The target is a bacterial protein of the hexapeptide-repeat transferase family. The site considered here is a largely helical patch in its N-terminal region, where a run of aliphatic side chains is bordered by a few polar and charged ones. The binder is a nanobody (VHH) of 113 residues.

Target sequence: MSLPNIGDFIDSPNSLLLSLIGKLTPWQALSELESLIDKLLLGLDSQEYLINNKQAIHKSATIEPNAQLKGSMIIGSNCFIANGSLVRGGVILEANCTIGHCSELKTAFLFTGSKLAHLNFVGDSVIGSDVNIEGGAVIANYRNEWLDKEIQIFHKNQHIATGVLKFGALVGNHSRIGANAVIAPGAILSPNTIIRRGEAVDQYQNT

Starting nanobody: DVQLQASGGGSVQAGGSLRLSCVASQNIANVPYMGWYRQVPGSQRERVALIIDYMTAYAGSVEGRFTISRDNAKNSIYLQMNNLKPEDSAVYYCRAYFSEFYWGQGTQVTVSS

Here is the predicted structure of the unmutated complex.
């Protein structure tokens, strides 16, 4: 059974994070995210990061008033976290990421340069480098409409059970997710994927 | 109080191999963060390879050539260095977290062209 490994979709030379999790499936990496944060915090440079209560924020990052930062996290250099956003459930942002106004990010890895523009929900997801998620787009993480809530994916012409009850997406580098698009749980998106505005994507059911 | 004893350095020609060892004075089975670092005189120490639990990571300059591993029964951390280059010449240090970080004393690696 050929599983989608993070490193097959994200190419970021010299990324410590990619070196650590690149051989894992996205749901395996996400299940260990809070524990990984705890251990990564041990090795962070306190001259570059402000570390408090399991939250490490690079001194160059900008956190606007009324952004809500809950739980463990690592916020990399030059990140911007806008007013009204909610970051929770374990999050690692590499450099130059943006969490826009009133966006919610839950249990996620964002690689360098990726952006949630406005009014997004992104949960239980691994987002590659230079991904842009336009306003209102949602990456859903829970199969509310299924009787059996186990997340399943479609990959290389096979349906694969993940063994987890929550998983959003693995989004390859340079992908563009259009405004108000809705990505159903269990998406595996190749690098340079373009999702049109308002598009509903469900890879498992559209096969 | 933890002692880390690094060994295995030496001189080798480019293209050669060396294996570094680091023996801990305490049990490493539950150590969450272990690694190898190197330092060239006049520069800061740089991370070469890391183990966090079962995950490993490598500096880009050594990826594909170096392999970090552990042997819990021997309380040892290893760095297998293949296809060595002159720019790999440095003092190599092991590091491990036993409620706080400890460093080994270093072992010299010299790669001649």

Residues are numbered sequentially along each chain, without an antibody numbering scheme. Every structure and binding outcome described here is computed, and none has been measured.

The target contributes Leu16, Ser19, Leu20, Ile21, Glu32, Leu36, Lys39, Leu40, Leu42 and Gly43 from helices, and Asn14 and Leu24 from loops. In the starting model, the nanobody's CDR2 lies across the stretch from Ser19 to Leu40, with a backbone hydrogen bond between its Tyr58 and the target's Ser19. CDR1 and CDR3 converge on the target's Leu42, and framework residue Arg47 rests against the target's Leu16.

Each round makes one swap in the parent, meaning the best design so far, and compares the variant with it.

## Round 1: position 34

The first swap puts leucine in place of Met34, a CDR1 residue with no consistent contact with the target. Predicted affinity falls, and the starting design remains the parent.

Leu34 makes no lasting contact either, so the interface offers no direct explanation. This position usually points into the core of a nanobody, where a branched side chain might alter the support for the binding loops.

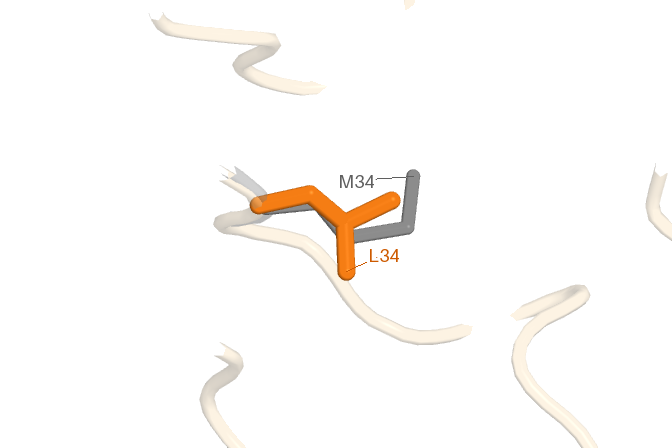
Leucine in place of Met34, with no target residue near enough to draw; close-ups show the old side chain in gray, the new one in orange and target residues in blue. The close-ups each come from a single predicted structure, whose polar contacts are dashed; only those that persist from model to model count as bonds in the text.

## Round 2: position 52

Glutamine goes in place of Ile52, a CDR2 residue nestled among the target's Leu20, Leu36, Lys39 and Leu40. The calculation strongly disfavors the swap, and isoleucine stays.

No reliable binding arrangement emerges for the variant. Leucines and the hydrocarbon stem of a lysine suit an aliphatic partner, whereas an amide loses water on burial and needs hydrogen bonds in return. This patch probably cannot supply them.

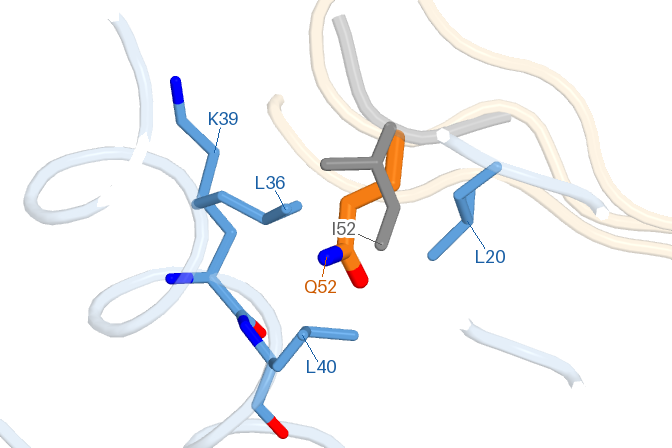
Glutamine in place of Ile52, laid onto the parent's pose among the target's Leu20, Leu36, Lys39 and Leu40.

## Round 3: position 56

Next comes tryptophan in place of Thr56, a CDR2 residue that only grazes the target's Ser19 and Leu20. The variant comes out far behind in the prediction and is set aside.

The model no longer places the nanobody with any certainty. Since threonine contributes little contact, the likelier cause is the indole itself, whose long, fused ring system may be hard to accommodate without disturbing the loop.

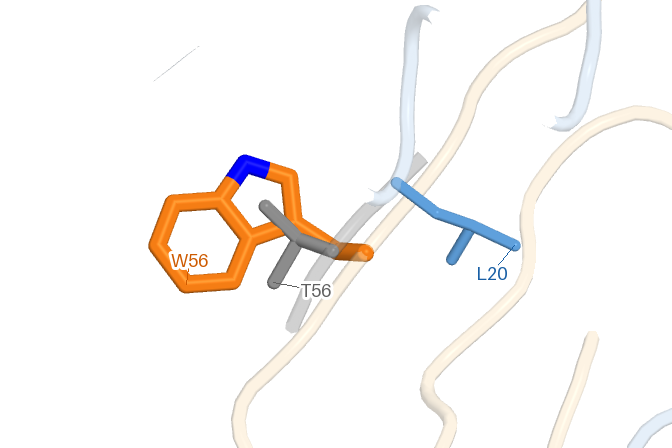
Tryptophan in place of Thr56, beside the target's Leu20.

## Round 4: position 53

This round tries leucine in place of Asp53, which lies against the target's Lys39 and forms a salt bridge with it. The swap is expected to hurt, so the parent is unchanged.

Leu53 touches the target's Ser35 and Lys39 but cannot pair with a charge. Elsewhere, the binder's Met55 gains contact with the target's Glu32, while Ile52 loses contact with Leu40. The missing salt bridge need not be the cause: a bulky nonpolar group at this polar edge may shift CDR2 into a poorer fit.

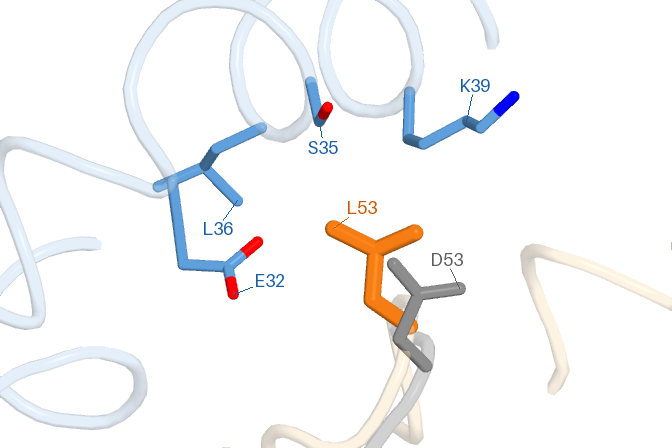
Leucine in place of Asp53, near the target's Glu32, Ser35, Leu36 and Lys39.

## Round 5: position 57

Tyrosine is introduced in place of Ala57, whose small side chain in CDR2 sits against the target's Ser19 and Leu20. Predicted affinity drops sharply, and the swap is discarded.

The variant has no well-defined docking position. Alanine already reaches the target helix, so a phenol ring probably pushes the two surfaces apart.

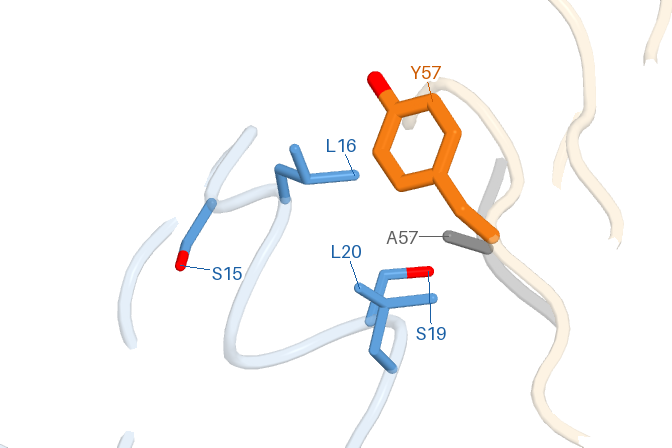
Tyrosine in place of Ala57, facing the target's Ser15, Leu16, Ser19 and Leu20.

## Round 6: position 57

The same position, next to the target's Ser19 and Leu20, now receives leucine in place of Ala57. This is predicted to be strongly deleterious, and the parent keeps its alanine.

Again the modelled complex is too uncertain to read contacts from. Leucine is chemically well matched to the target's nearby leucines, which suggests that the obstacle is space.

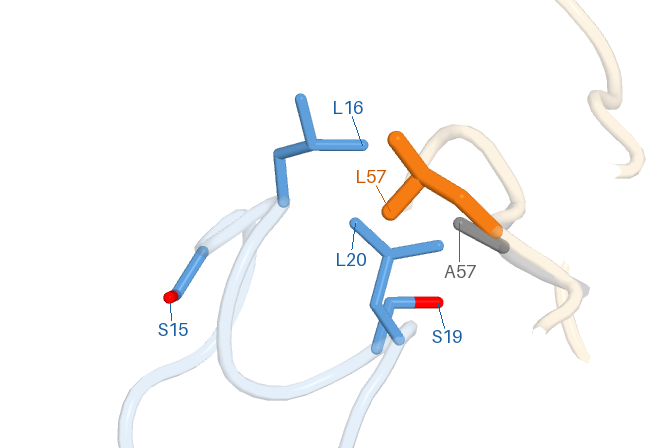
Leucine in place of Ala57, laid onto the parent's pose by the target's Ser15, Leu16, Ser19 and Leu20.

## Round 7: position 57

Phenylalanine in place of Ala57 presents a purely nonpolar ring where the methyl group meets the target's Ser19 and Leu20. The variant falls far behind the parent in the prediction and is dropped.

No dependable pose is found. Tyrosine's hydroxyl is therefore unlikely to explain round 5, and the common feature of these substitutions is added volume.

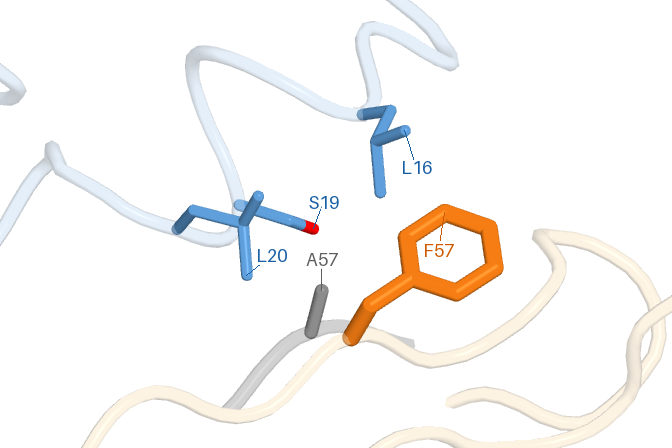
Phenylalanine in place of Ala57, facing the target's Leu16, Ser19 and Leu20.

## Round 8: position 50

Here the swap is aspartate in place of Leu50, at the beginning of CDR2 and in only light contact with the target's Leu16. It is expected to hurt badly, and leucine is retained.

The prediction fails to settle on a complex. Even a marginal contact can lie in a sheltered, nonpolar environment, and a carboxylate there would be costly to strip of water. The swap might also disturb the nanobody's own packing.

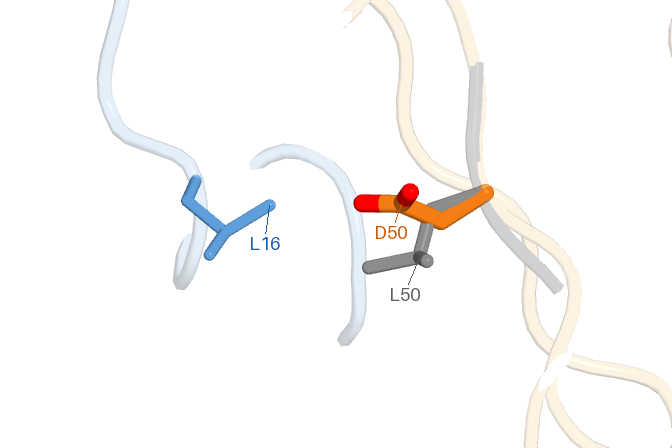
Aspartate in place of Leu50, laid onto the parent's pose next to the target's Leu16.

## Round 9: position 55

Tyrosine goes in place of Met55, a CDR2 residue resting on the target's Leu36. The calculation disfavors it by a wide margin, leaving the starting design as parent.

The variant cannot be positioned convincingly on the target. An aliphatic chain can adapt to an uneven, leucine-rich surface, while a rigid ring tipped with a hydroxyl may be unsuitable in both shape and polarity.

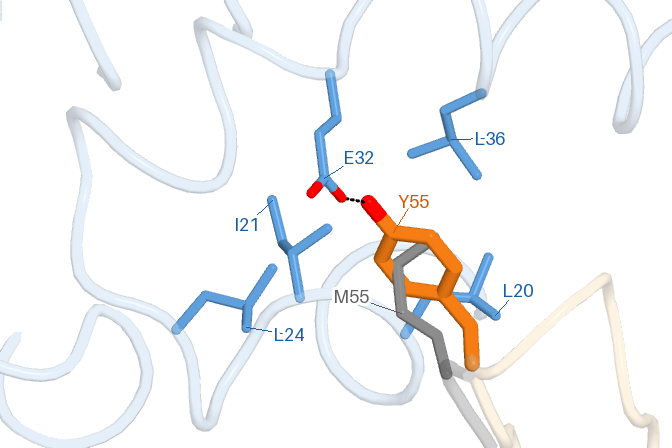
Tyrosine in place of Met55, with the target's Leu20, Ile21, Leu24, Glu32 and Leu36.

## Round 10: position 57

Glycine in place of Ala57 removes the methyl group that meets the target's Ser19 and Leu20. Predicted affinity rises, and this variant becomes the parent.

Gly57 merely brushes the target's Leu16, Ser19 and Leu20, and the binder's Ile52 loses its contact with Leu20. Added side-chain contact thus does not explain the gain. Together with the larger residues tried here, the result suggests that even alanine is a tight fit, and that glycine lets the backbone settle more comfortably against the helix.

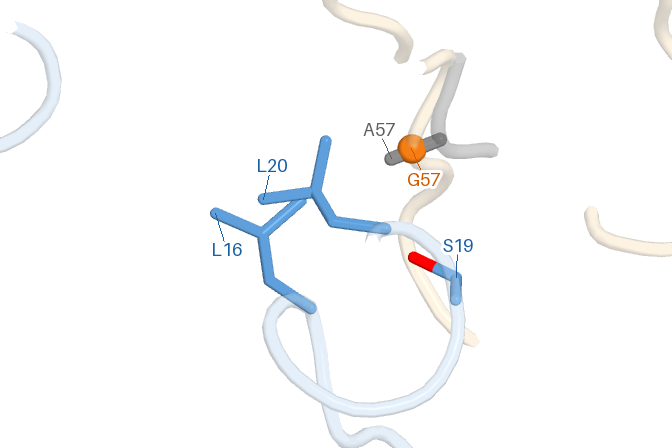
Glycine in place of Ala57, opposite the target's Leu16, Ser19 and Leu20.

## Round 11: position 54

The swap is arginine in place of Tyr54, a CDR2 residue that in this parent leans on the target's Leu24 and Glu32 and hydrogen-bonds to the glutamate. It is predicted to be neutral and is not carried forward.

Arg54 forms a salt bridge with Glu32 but gives up the ring's packing, while the binder's Met55 picks up contact with the target's Leu36. The ion pair appears to be worth about as much as the interactions it replaces.

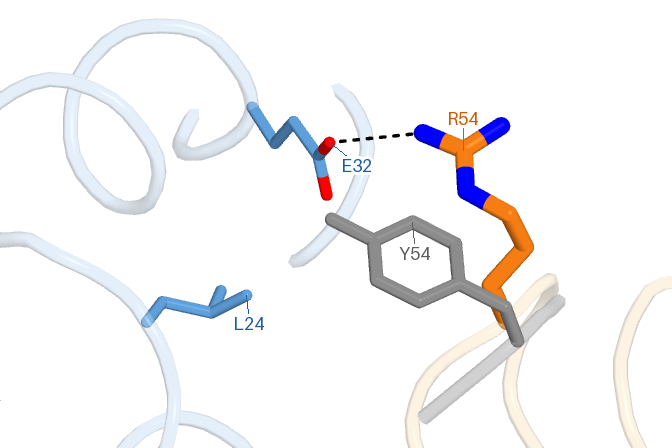
Arginine in place of Tyr54, near the target's Leu24 and Glu32.

## Round 12: position 55

Leucine is tested in place of Met55, which in the current parent lies against the target's Leu20. The variant comes out ahead in the prediction and takes over as parent, carrying both Leu55 and Gly57.

The new side chain contacts the target's Leu24 instead. Leucine keeps the nonpolar character of methionine and has less flexibility to lose on binding. Given the result with tyrosine, a compact aliphatic group seems the best match for this part of the surface.

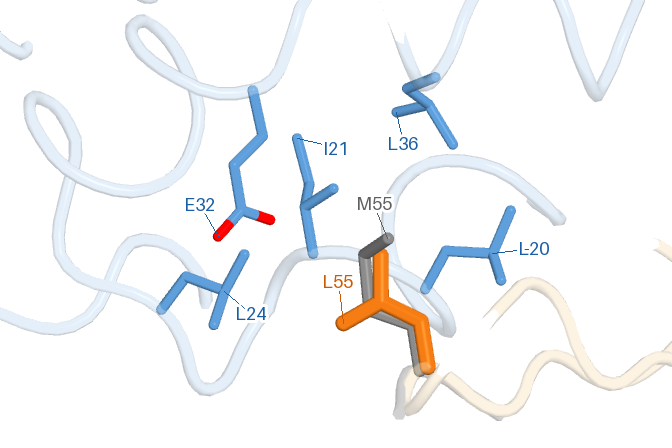
Leucine in place of Met55, with the target's Leu20, Ile21, Leu24, Glu32 and Leu36.

## Round 13: position 54

Arginine in place of Tyr54 is now tried with Leu55 as its neighbor. In this parent the tyrosine touches the target's Glu32 and hydrogen-bonds to it. Predicted affinity holds roughly steady, and tyrosine stays.

Arg54 once more makes a salt bridge with Glu32. The agreement across both backgrounds suggests that the glutamate is served about equally by a neutral donor and a charged one.

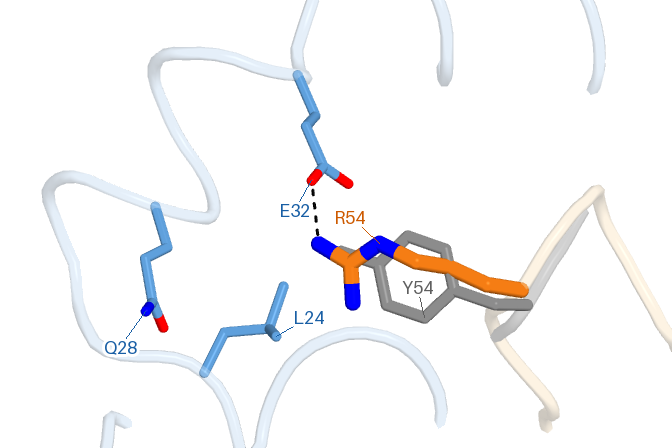
Arginine in place of Tyr54, near the target's Leu24, Gln28 and Glu32.

## Round 14: position 33

In CDR1, isoleucine goes in place of Tyr33, whose ring covers the target's Leu42 and Gly43. The calculation neither favors nor disfavors the swap, so the parent stands.

Ile33 keeps the contact with Leu42 but no longer reaches Gly43. Nonpolar cover for the leucine is probably the main function here, and either side chain can provide it.

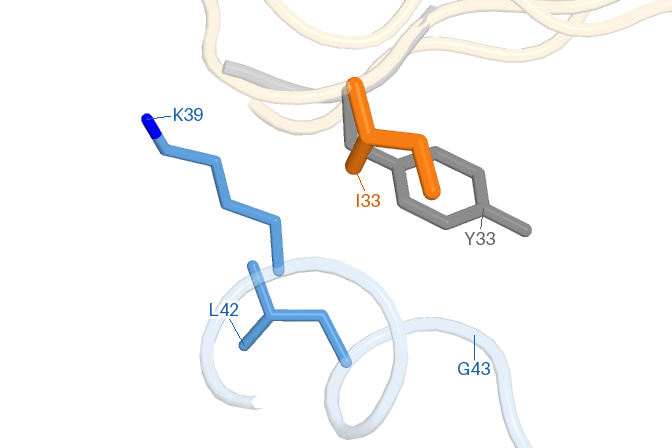
Isoleucine in place of Tyr33, by the target's Lys39, Leu42 and Gly43.

## Round 15: position 53

Glycine in place of Asp53 removes the side chain that contacts the target's Lys39 and pairs with its charge. The swap is predicted to be beneficial, and Gly53 joins Leu55 and Gly57 in the new parent.

Gly53 only skims Lys39. The binder's Ile52 regains the target's Leu20 while losing Leu36, and Arg47 comes back into contact with the target's Leu16. The salt bridge thus seems dispensable, as exposed ion pairs often are. Leucine and glycine both remove it with opposite results, so the likely difference is that glycine gives the loop room and freedom to reseat itself.

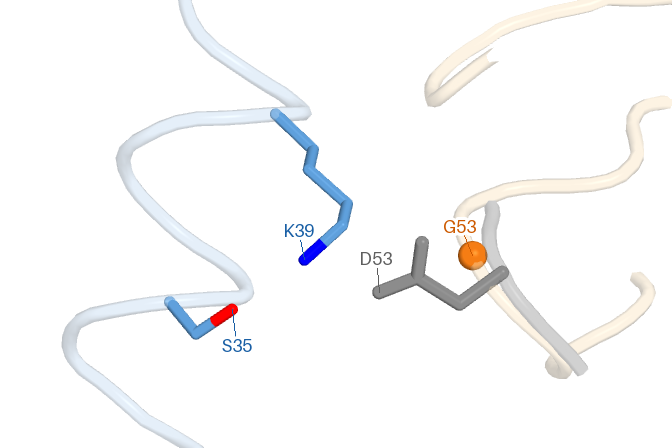
Glycine in place of Asp53, near the target's Ser35 and Lys39.

## Round 16: position 56

This round puts phenylalanine in place of Thr56, still at the fringe of the target's Ser19 and Leu20. The variant finishes about level with the parent in the prediction and is not adopted.

Phe56 touches the same residues just as lightly, and the binder's Arg47 loses its contact with the target's Leu16. A ring can apparently fit here without adding anything useful. The contrast with tryptophan may reflect the larger indole or the changes made to CDR2 since round 3.

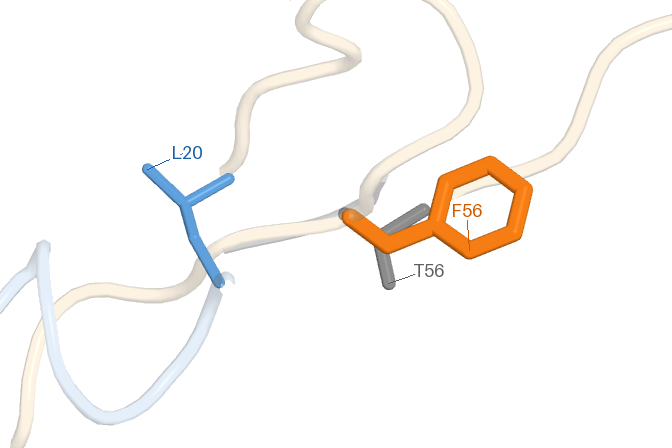
Phenylalanine in place of Thr56, beside the target's Leu20.

## Round 17: position 32

Glycine is placed in CDR1 in place of Pro32, whose ring sits against the target's Lys39 and Leu42. Predicted affinity falls, and proline is kept.

Gly32 loses Leu42 and retains only a faint contact with Lys39, although the binder's Tyr33 now reaches that lysine. Proline supplies both nonpolar surface and backbone rigidity, and losing either could account for the result.

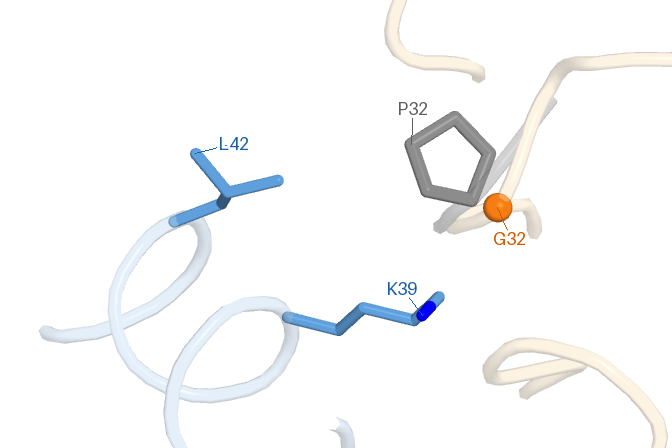
Glycine in place of Pro32, next to the target's Lys39 and Leu42.

## Round 18: position 95

Tyrosine goes in place of Arg95, a residue at the base of CDR3 with no persistent contact with the target. The swap is expected to make little difference, and the parent is retained.

Tyr95 also stays clear of the target. The binder's Tyr33 gains contact with the target's Lys39, without apparent benefit. Position 95 probably lies too far from the interface for this exchange to matter.

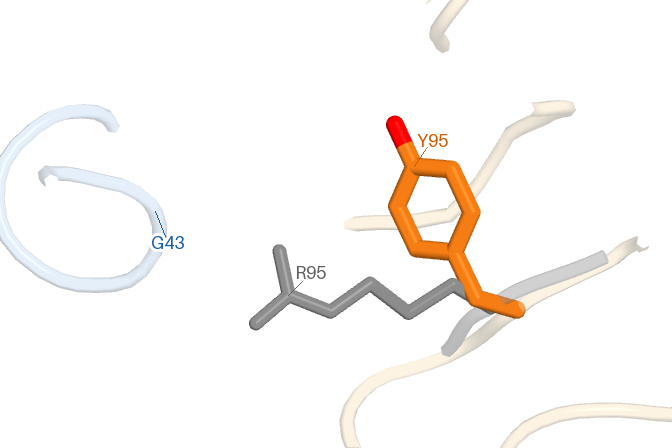
Tyrosine in place of Arg95, with the target's Gly43 nearby.

## What the target asks of a binder

The best design overall is the one from round 15, with glycine in place of Asp53, leucine in place of Met55 and glycine in place of Ala57. It comes out far ahead of the starting nanobody in the prediction, and its interface is modelled with confidence.

Final nanobody: DVQLQASGGGSVQAGGSLRLSCVASQNIANVPYMGWYRQVPGSQRERVALIIGYLTGYAGSVEGRFTISRDNAKNSIYLQMNNLKPEDSAVYYCRAYFSEFYWGQGTQVTVSS

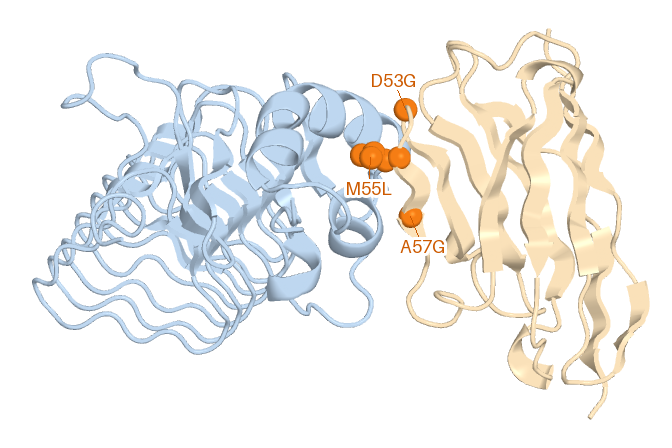
The final complex, with the target in pale blue, the nanobody in pale orange and the side chains that differ from the start as orange spheres.

The predictions favor a compact CDR2 that presents aliphatic side chains to the target's leucines. The binder's Leu50 meets Leu16, alongside Arg47; Ile52 meets Leu20 and Lys39; and Leu55 meets Leu24. Between these residues, the favored choice at binder positions 53 and 57 is glycine, even at the cost of a salt bridge.

In the models, polar recognition comes from the binder's Tyr58, through its backbone hydrogen bond to the target's Ser19, and from position 54, where tyrosine or arginine can partner the target's Glu32. Around the target's Leu42, the calculation favors keeping Pro32 and accepts tyrosine or isoleucine at position 33. The binder's Tyr97 and Phe101 complete that patch, though neither is varied here.

The changes to avoid, according to the predictions, are polar or charged groups like those tried at binder positions 50 and 52, anything larger than alanine at 57, tyrosine at 55 and tryptophan at 56. Leucine at 34 or 53 and glycine at 32 carry smaller predicted penalties. Overall, the calculation favors a close nonpolar fit, with room for the binder's backbone to lie against the target's helices.